Nanobody variants against a DUF4280 domain-containing protein

The starting design was a 121-residue nanobody (VHH) that sat against strands and adjoining loops of a DUF4280 domain-containing protein from Eubacteriales, using its framework as well as its CDR loops. Nothing was measured at the bench, and every structure and outcome here is a computed prediction.

Target sequence: MANPMVQTAQCTCSFGMTPAMMMVTSQMTVTMGGMPAATIMDGAPMSNIPTFGMCTNPANPAVAAATAAALGTPTPAPCLPATVSWVPGCPTIMVCGKPLLNNNSRLICSYGGVIQPLMTPAITVTTP

Starting design: QVQLQESGGGLVQPGGSLRLSCAASGFTLSDYDNYWVRQAPEKGLEWVSTIKVILGGIYYKESVKGRFTVSRDNAKNTLYLQMNSLKPEDAAQYYCATISPLGLYEPHYYRGQGTQVTVSS

Residues are numbered sequentially along each chain, without an antibody numbering scheme. Framework residues Val37, Leu45, Tyr95 and Arg111 gathered around target Met119, while binder Tyr35, Ala97 and Ile99 met target Leu118. Binder Trp47 and Tyr59 lay along the target loop from Met17 to Pro19. Binder Lys52 hydrogen bonded to the backbone of target Gly16, and the backbone of binder Ser100 bonded to target Gln116.

The first variant carried Leu55→Tyr in CDR2 and Pro107→Tyr in CDR3, and its predicted binding outlook was neutral. Neither original residue had a steady contact. Tyr55 reached target Met17, Thr56 and Pro74, and Tyr107 hydrogen bonded to the backbone of target Asn103 and Pro117, while binder Ala97 lost target Leu118. The added contacts brought no evident benefit, and the starting design was kept.

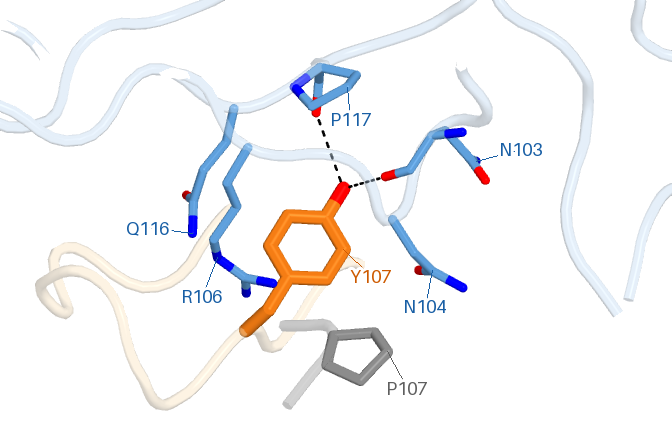
Pro107→Tyr near target Asn103, Arg106, Gln116 and Pro117, with the old side chain gray, the new one orange and target residues blue. The close-ups each come from a single predicted structure, whose polar contacts are dashed; a bond that most other predictions lack is treated as absent in the text.

Judged against the starting design, Ser100→Thr with Gly103→Asn in CDR3 was predicted to leave binding about the same. Thr100 only grazed target Gln116, where serine had made a backbone hydrogen bond, and Asn103 hardly engaged the target more than glycine had. Neither mutation was kept.

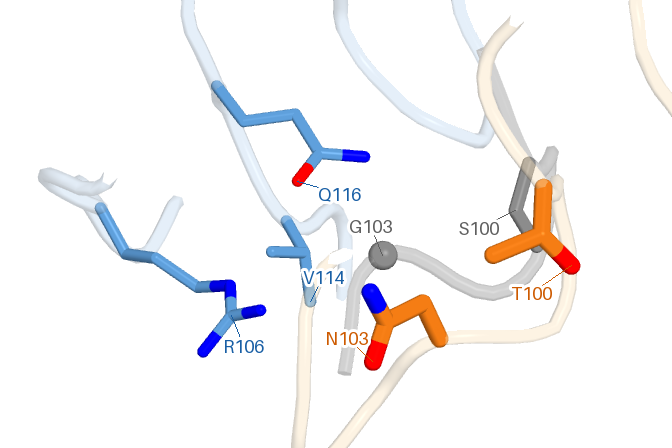
Gly103→Asn and Ser100→Thr beside target Arg106, Val114 and Gln116.

Following Tyr59→His in CDR2 and Tyr109→Met in CDR3, the target was predicted to be bound better than by the starting design. His59 rested on target Met17 and Thr18 as tyrosine had, and position 109 remained at the fringe of target Asn103 and Leu118, so the contacts did not explain the gain. This variant became the best design so far.

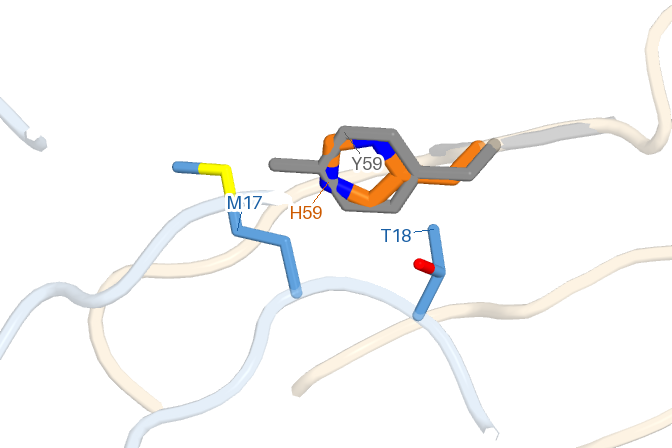
Tyr59→His beside target Met17 and Thr18.

For Tyr35→Met in CDR1 with His108→Asp in CDR3, the computed binding outlook was strongly negative. Tyr35 had covered target Thr12, Pro19 and Leu118, and His108 had hydrogen bonded to target Arg106. The variant could not be placed reliably on the target, and either loss could have been responsible.

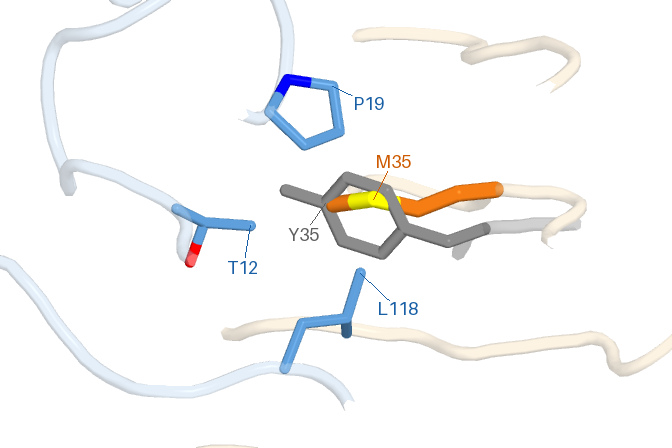
Tyr35→Met with target Thr12, Pro19 and Leu118.

Against the best design so far, Leu55→Tyr, Leu102→Tyr and His108→Gly conferred no clear change in predicted binding. Position 55 stayed on target Thr56, but CDR3 position 102 left target Phe15. Gly108 gave up the hydrogen bond to target Arg106, and the backbone of binder Gly103 formed one, perhaps compensating. The variant was set aside.

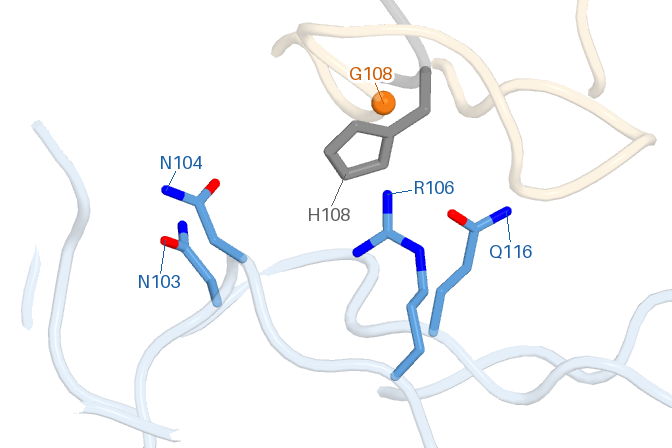
His108→Gly near target Asn103, Asn104, Arg106 and Gln116.

After Leu55→Phe, His108→Gly and Met109→Phe, the target was expected to be bound about as well as before. Phe55 retained target Thr56, and Gly108 again lost the bond to target Arg106. Phe109 settled against target Asn103 and Leu118, which methionine had only brushed. None of these mutations was carried forward.

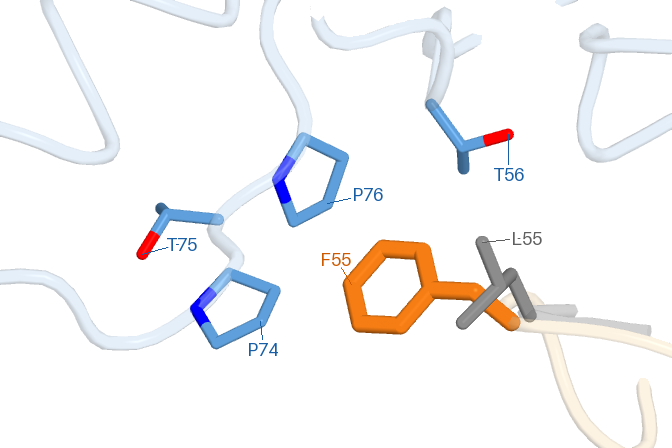
Leu55→Phe near target Thr56, Pro74, Thr75 and Pro76.

The modelled binding outlook for Thr50→Ile, Ser100→Lys and Leu102→Ile was neutral. In CDR2, Ile50 pressed against target Thr18 and Pro19, where threonine had made little contact. Lys100 remained marginal to target Gln116, and Ile102 lost target Phe15. Gain and loss may have cancelled, and the best design so far stood.

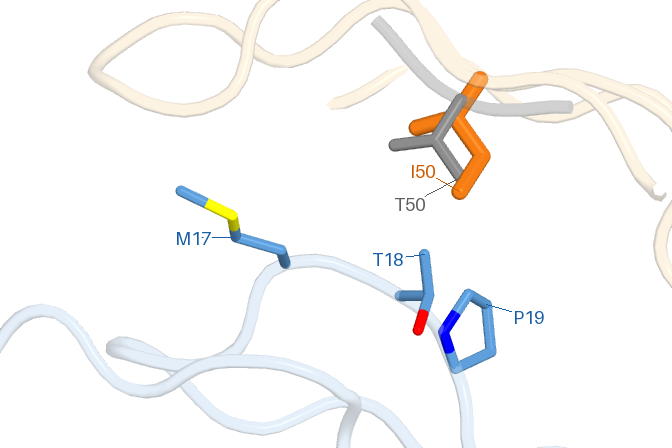
Thr50→Ile beside target Met17, Thr18 and Pro19.

Compared with that design, Lys52→Asp, Leu55→Tyr and Met109→Phe greatly diminished predicted binding, leaving no dependable pose. Tyr55 and Phe109 had been tolerated in other combinations, which pointed to position 52 in CDR2. A short, negatively charged aspartate could not be expected to replace lysine as a hydrogen bond donor to the backbone of target Gly16.

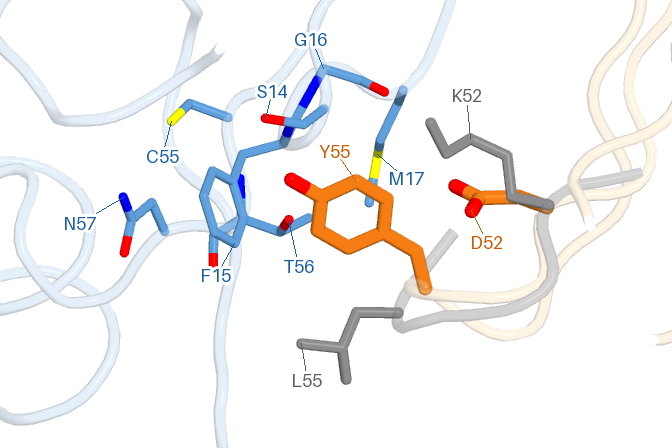
Lys52→Asp and Leu55→Tyr laid onto the earlier design's pose, near target Gly16, Met17 and Thr56.

Following Ala97→Phe and Leu102→His in CDR3, the target was predicted to be bound far worse, and the binder's placement was uncertain. Ala97 had sat against target Leu118, and Leu102 against target Phe15. Because earlier variants had tolerated losing the Phe15 contact, crowding by a bulky ring at position 97 seemed the likelier cause.

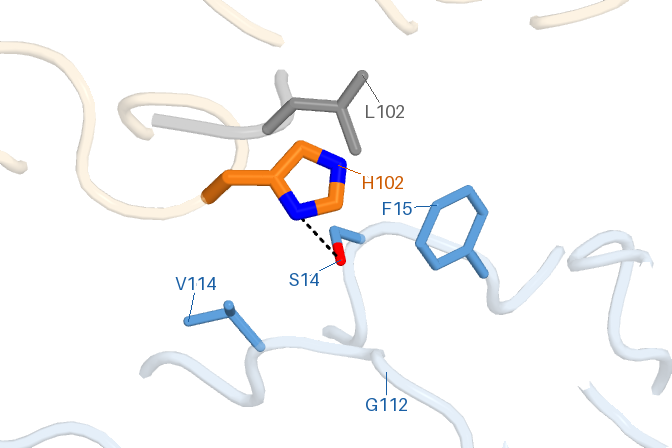
Leu102→His near target Ser14, Phe15, Gly112 and Val114.

Tyr35→Phe, Lys52→Leu and Ile99→Phe had a strongly negative predicted binding outlook. They removed a hydroxyl near target Thr12, took away the donor to target Gly16, and enlarged a CDR3 side chain that had fitted against target Gln116 and Leu118. No trustworthy complex emerged, and the effects could not be separated.

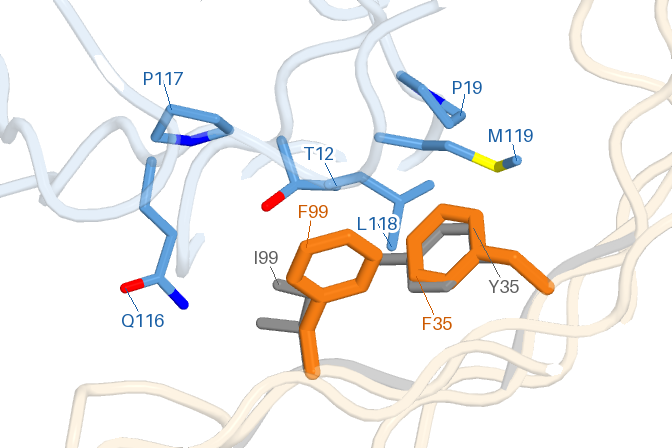
Tyr35→Phe and Ile99→Phe laid onto the earlier design's pose, near target Thr12, Pro19, Gln116 and Leu118.

Judged against the best design so far, Lys52→Gly, Leu55→Ile and Met109→Tyr conferred much weaker computed binding, again without a reliable pose. Leu55 had touched target Thr56 and Met109 had been peripheral. Glycine left no side chain to reach target Gly16. Every replacement of Lys52 had now accompanied a large loss, suggesting that its hydrogen bond mattered, although it was never mutated alone.

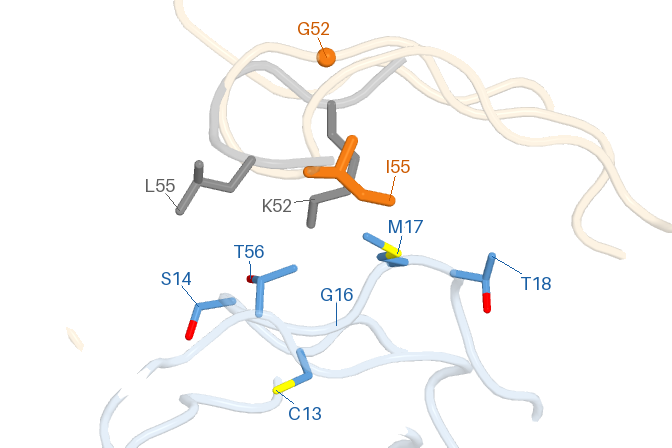
Leu55→Ile and Lys52→Gly laid onto the earlier design's pose, near target Cys13, Gly16, Met17 and Thr56.

With Thr50→His, Ser100→Glu and Met109→Tyr, the target was predicted to be bound better than by the best design so far. All three positions had made only glancing contact. His50 still did, but the Glu100 backbone now bonded to target Gln116. Tyr109 lay against target Asn103 and Leu118 and hydrogen bonded to the Leu118 backbone, a plausible fit for a ring bearing a hydroxyl. However, the same tyrosine had done little in the starting design, so its role probably depended on the other mutations. Elsewhere, binder Tyr35 and Arg111 gained hydrogen bonds to target Thr12 and Asn3, respectively, while binder Leu45 lost one to target Gln10. All three mutations were carried forward.

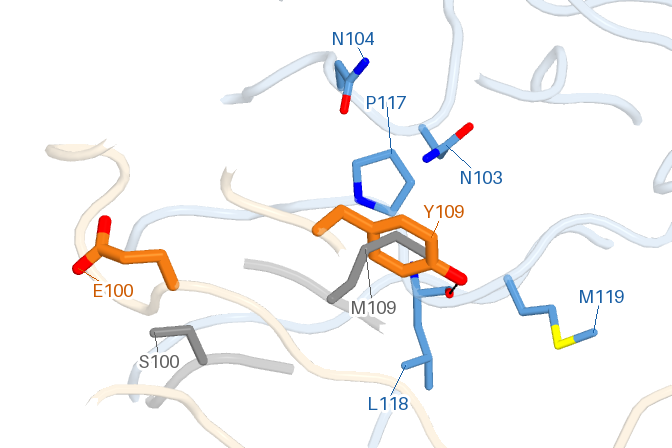
Met109→Tyr and Ser100→Glu with target Asn103, Pro117, Leu118 and Met119.

For His59→Lys with His108→Ala, the expected binding outlook was neutral. Lys59 preserved the contact with target Met17, whereas Ala108 lost the histidine's packing against target Asn104 and Arg106. That packing appeared dispensable, but the variant was not adopted.

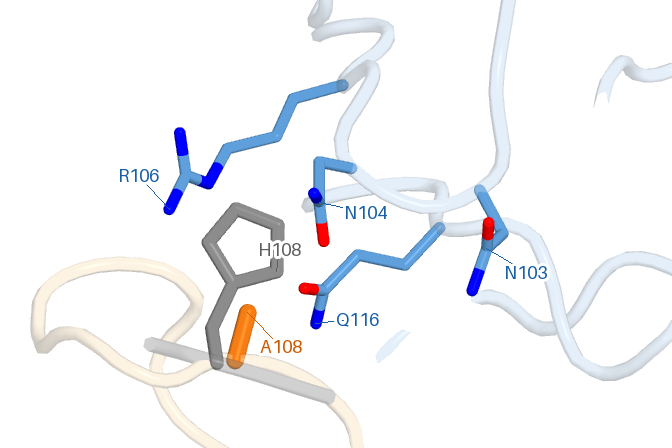
His108→Ala near target Asn103, Asn104, Arg106 and Gln116.

Relative to the best design so far, His59→Met and Gly103→Trp conferred greatly improved predicted binding. Met59 sat on target Met17, as histidine had. Gly103 had offered only a backbone hydrogen bond to target Arg106, whereas Trp103 spread across target Asn104, Ser105, Arg106, Val114 and Gln116. A broad indole ring can cover both a valine and the carbon portions of polar side chains, which probably explained much of the gain, though Met59 may have contributed. Both mutations were kept.

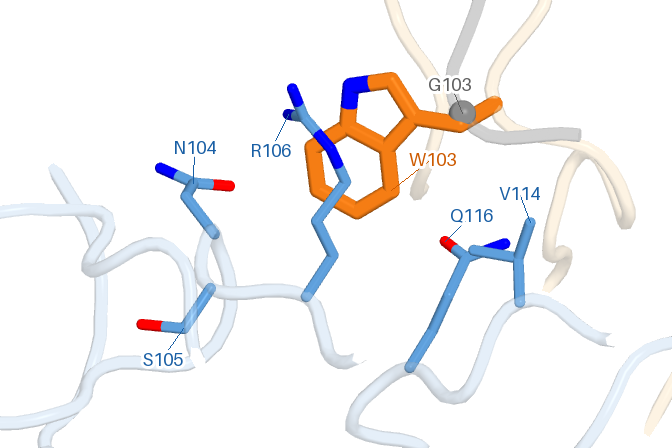
Gly103→Trp with target Asn104, Ser105, Arg106, Val114 and Gln116.

Following Tyr35→Leu, Ile99→Leu and Leu102→Phe, the target was expected to be bound far worse, and no convincing pose was found. Tyr35 and Ile99 had shared target Thr12 and Leu118, and Leu102 had met target Phe15. All the replacements were hydrophobic, suggesting that this surface also required particular shapes.

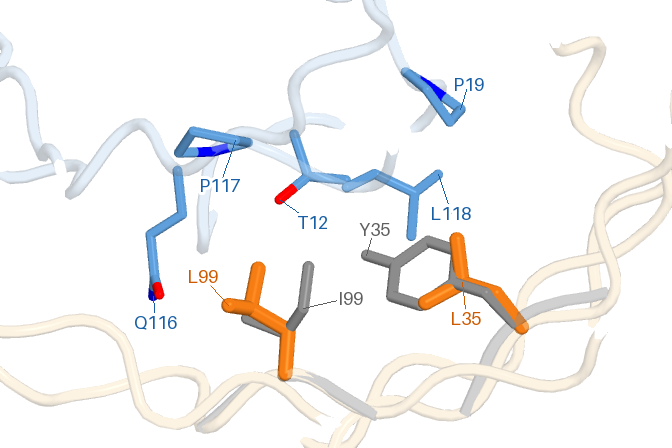
Ile99→Leu and Tyr35→Leu laid onto the earlier design's pose, near target Thr12, Pro19, Gln116 and Leu118.

The computed binding outlook for Trp103→Ser with His108→Gly was negative. Ser103 made a backbone hydrogen bond to target Arg106 but gave up the tryptophan's broad coverage. His108 had been only lightly engaged, and glycine there had been tolerated before, so losing the indole was the more probable cause.

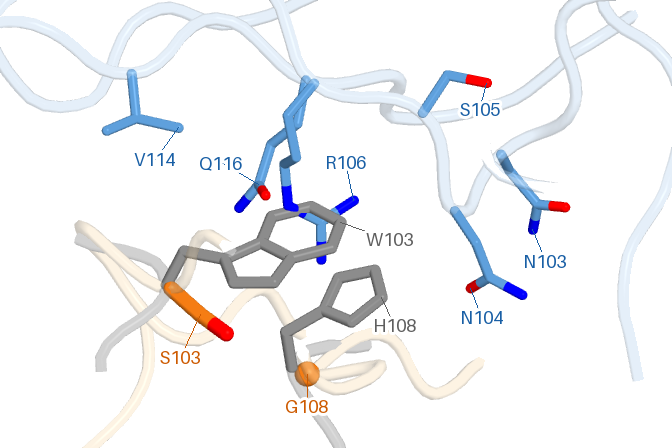
Trp103→Ser and His108→Gly near target Asn104, Ser105, Arg106, Val114 and Gln116.

Against the best design so far, Ile99→Val, Glu100→Ser and Trp103→Ser diminished predicted binding. The shorter Val99 no longer reached target Leu118, while Ser100 kept the backbone bond to target Gln116. Ser103 hydrogen bonded to that same glutamine, which apparently did not make up for the lost packing.

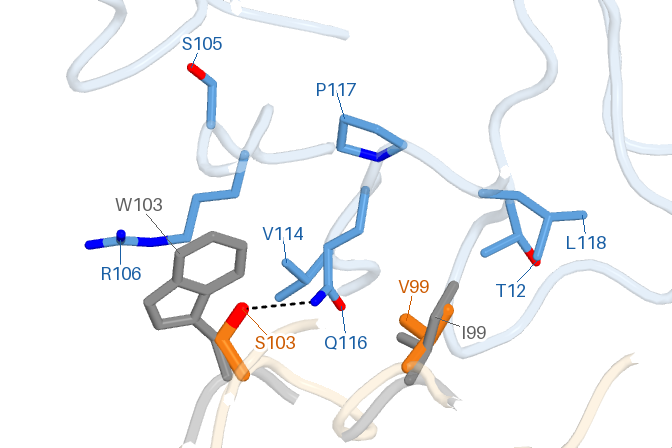
Ile99→Val and Trp103→Ser near target Thr12, Arg106, Val114, Gln116 and Leu118.

After Ile99→Val, Glu100→Asp and Pro101→Gly, the target was predicted to be bound far worse than by the best design so far. Asp100 gained a salt bridge to target Arg106, but Val99 lost target Thr12 and Leu118. Gly101 lost the proline's packing against target Ser14 and its backbone bond to target Gln116, and binder Trp103 also came off Gln116. Exchanging rigid proline for flexible glycine may have loosened this stretch of CDR3.

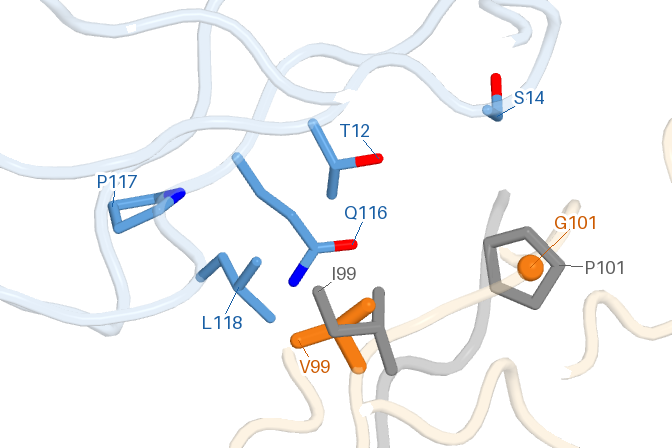
Ile99→Val and Pro101→Gly near target Thr12, Ser14, Gln116 and Leu118.

The best design overall was the variant that introduced Met59 and Trp103. It differed from the start by Thr50→His, Tyr59→Met, Ser100→Glu and Gly103→Trp, with position 109 back at tyrosine. Its predicted binding was far better than that of the starting design, and its interface was modelled with confidence.

Final design: QVQLQESGGGLVQPGGSLRLSCAASGFTLSDYDNYWVRQAPEKGLEWVSHIKVILGGIMYKESVKGRFTVSRDNAKNTLYLQMNSLKPEDAAQYYCATIEPLWLYEPHYYRGQGTQVTVSS

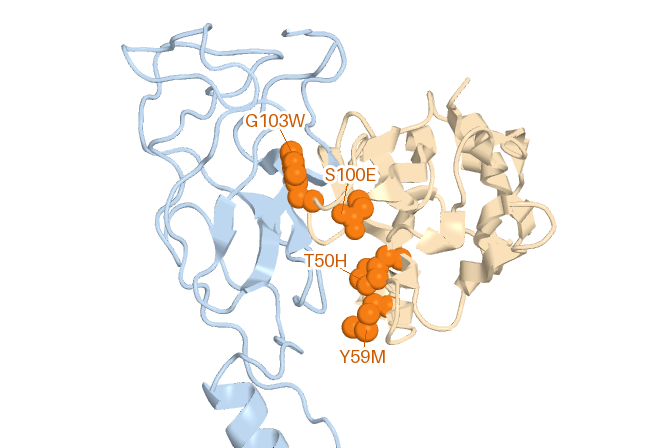
The final complex, with the target pale blue, the binder pale orange and side chains that differ from the start as orange spheres.

Overall, the predictions favored a closely fitted, largely hydrophobic surface around target Leu118 and Met119. It came from binder Tyr35, Ile99 and Tyr109, together with framework Val37, Leu45, Tyr95 and Arg111, which were never varied. They also favored Lys52 as a hydrogen bond donor to the backbone of target Cys13 and Gly16, a CDR3 backbone held against target Gln116 at Glu100 and Pro101, and a large aromatic side chain at binder position 103 over target Arg106 and Val114. Binder positions 50, 55, 59 and 108 accepted several kinds of side chain. The changes to avoid, all inferred from combined mutations, were replacing binder Tyr35 or Lys52, adding bulk at Ala97, reshaping Ile99, exchanging Pro101 for glycine and shrinking Trp103.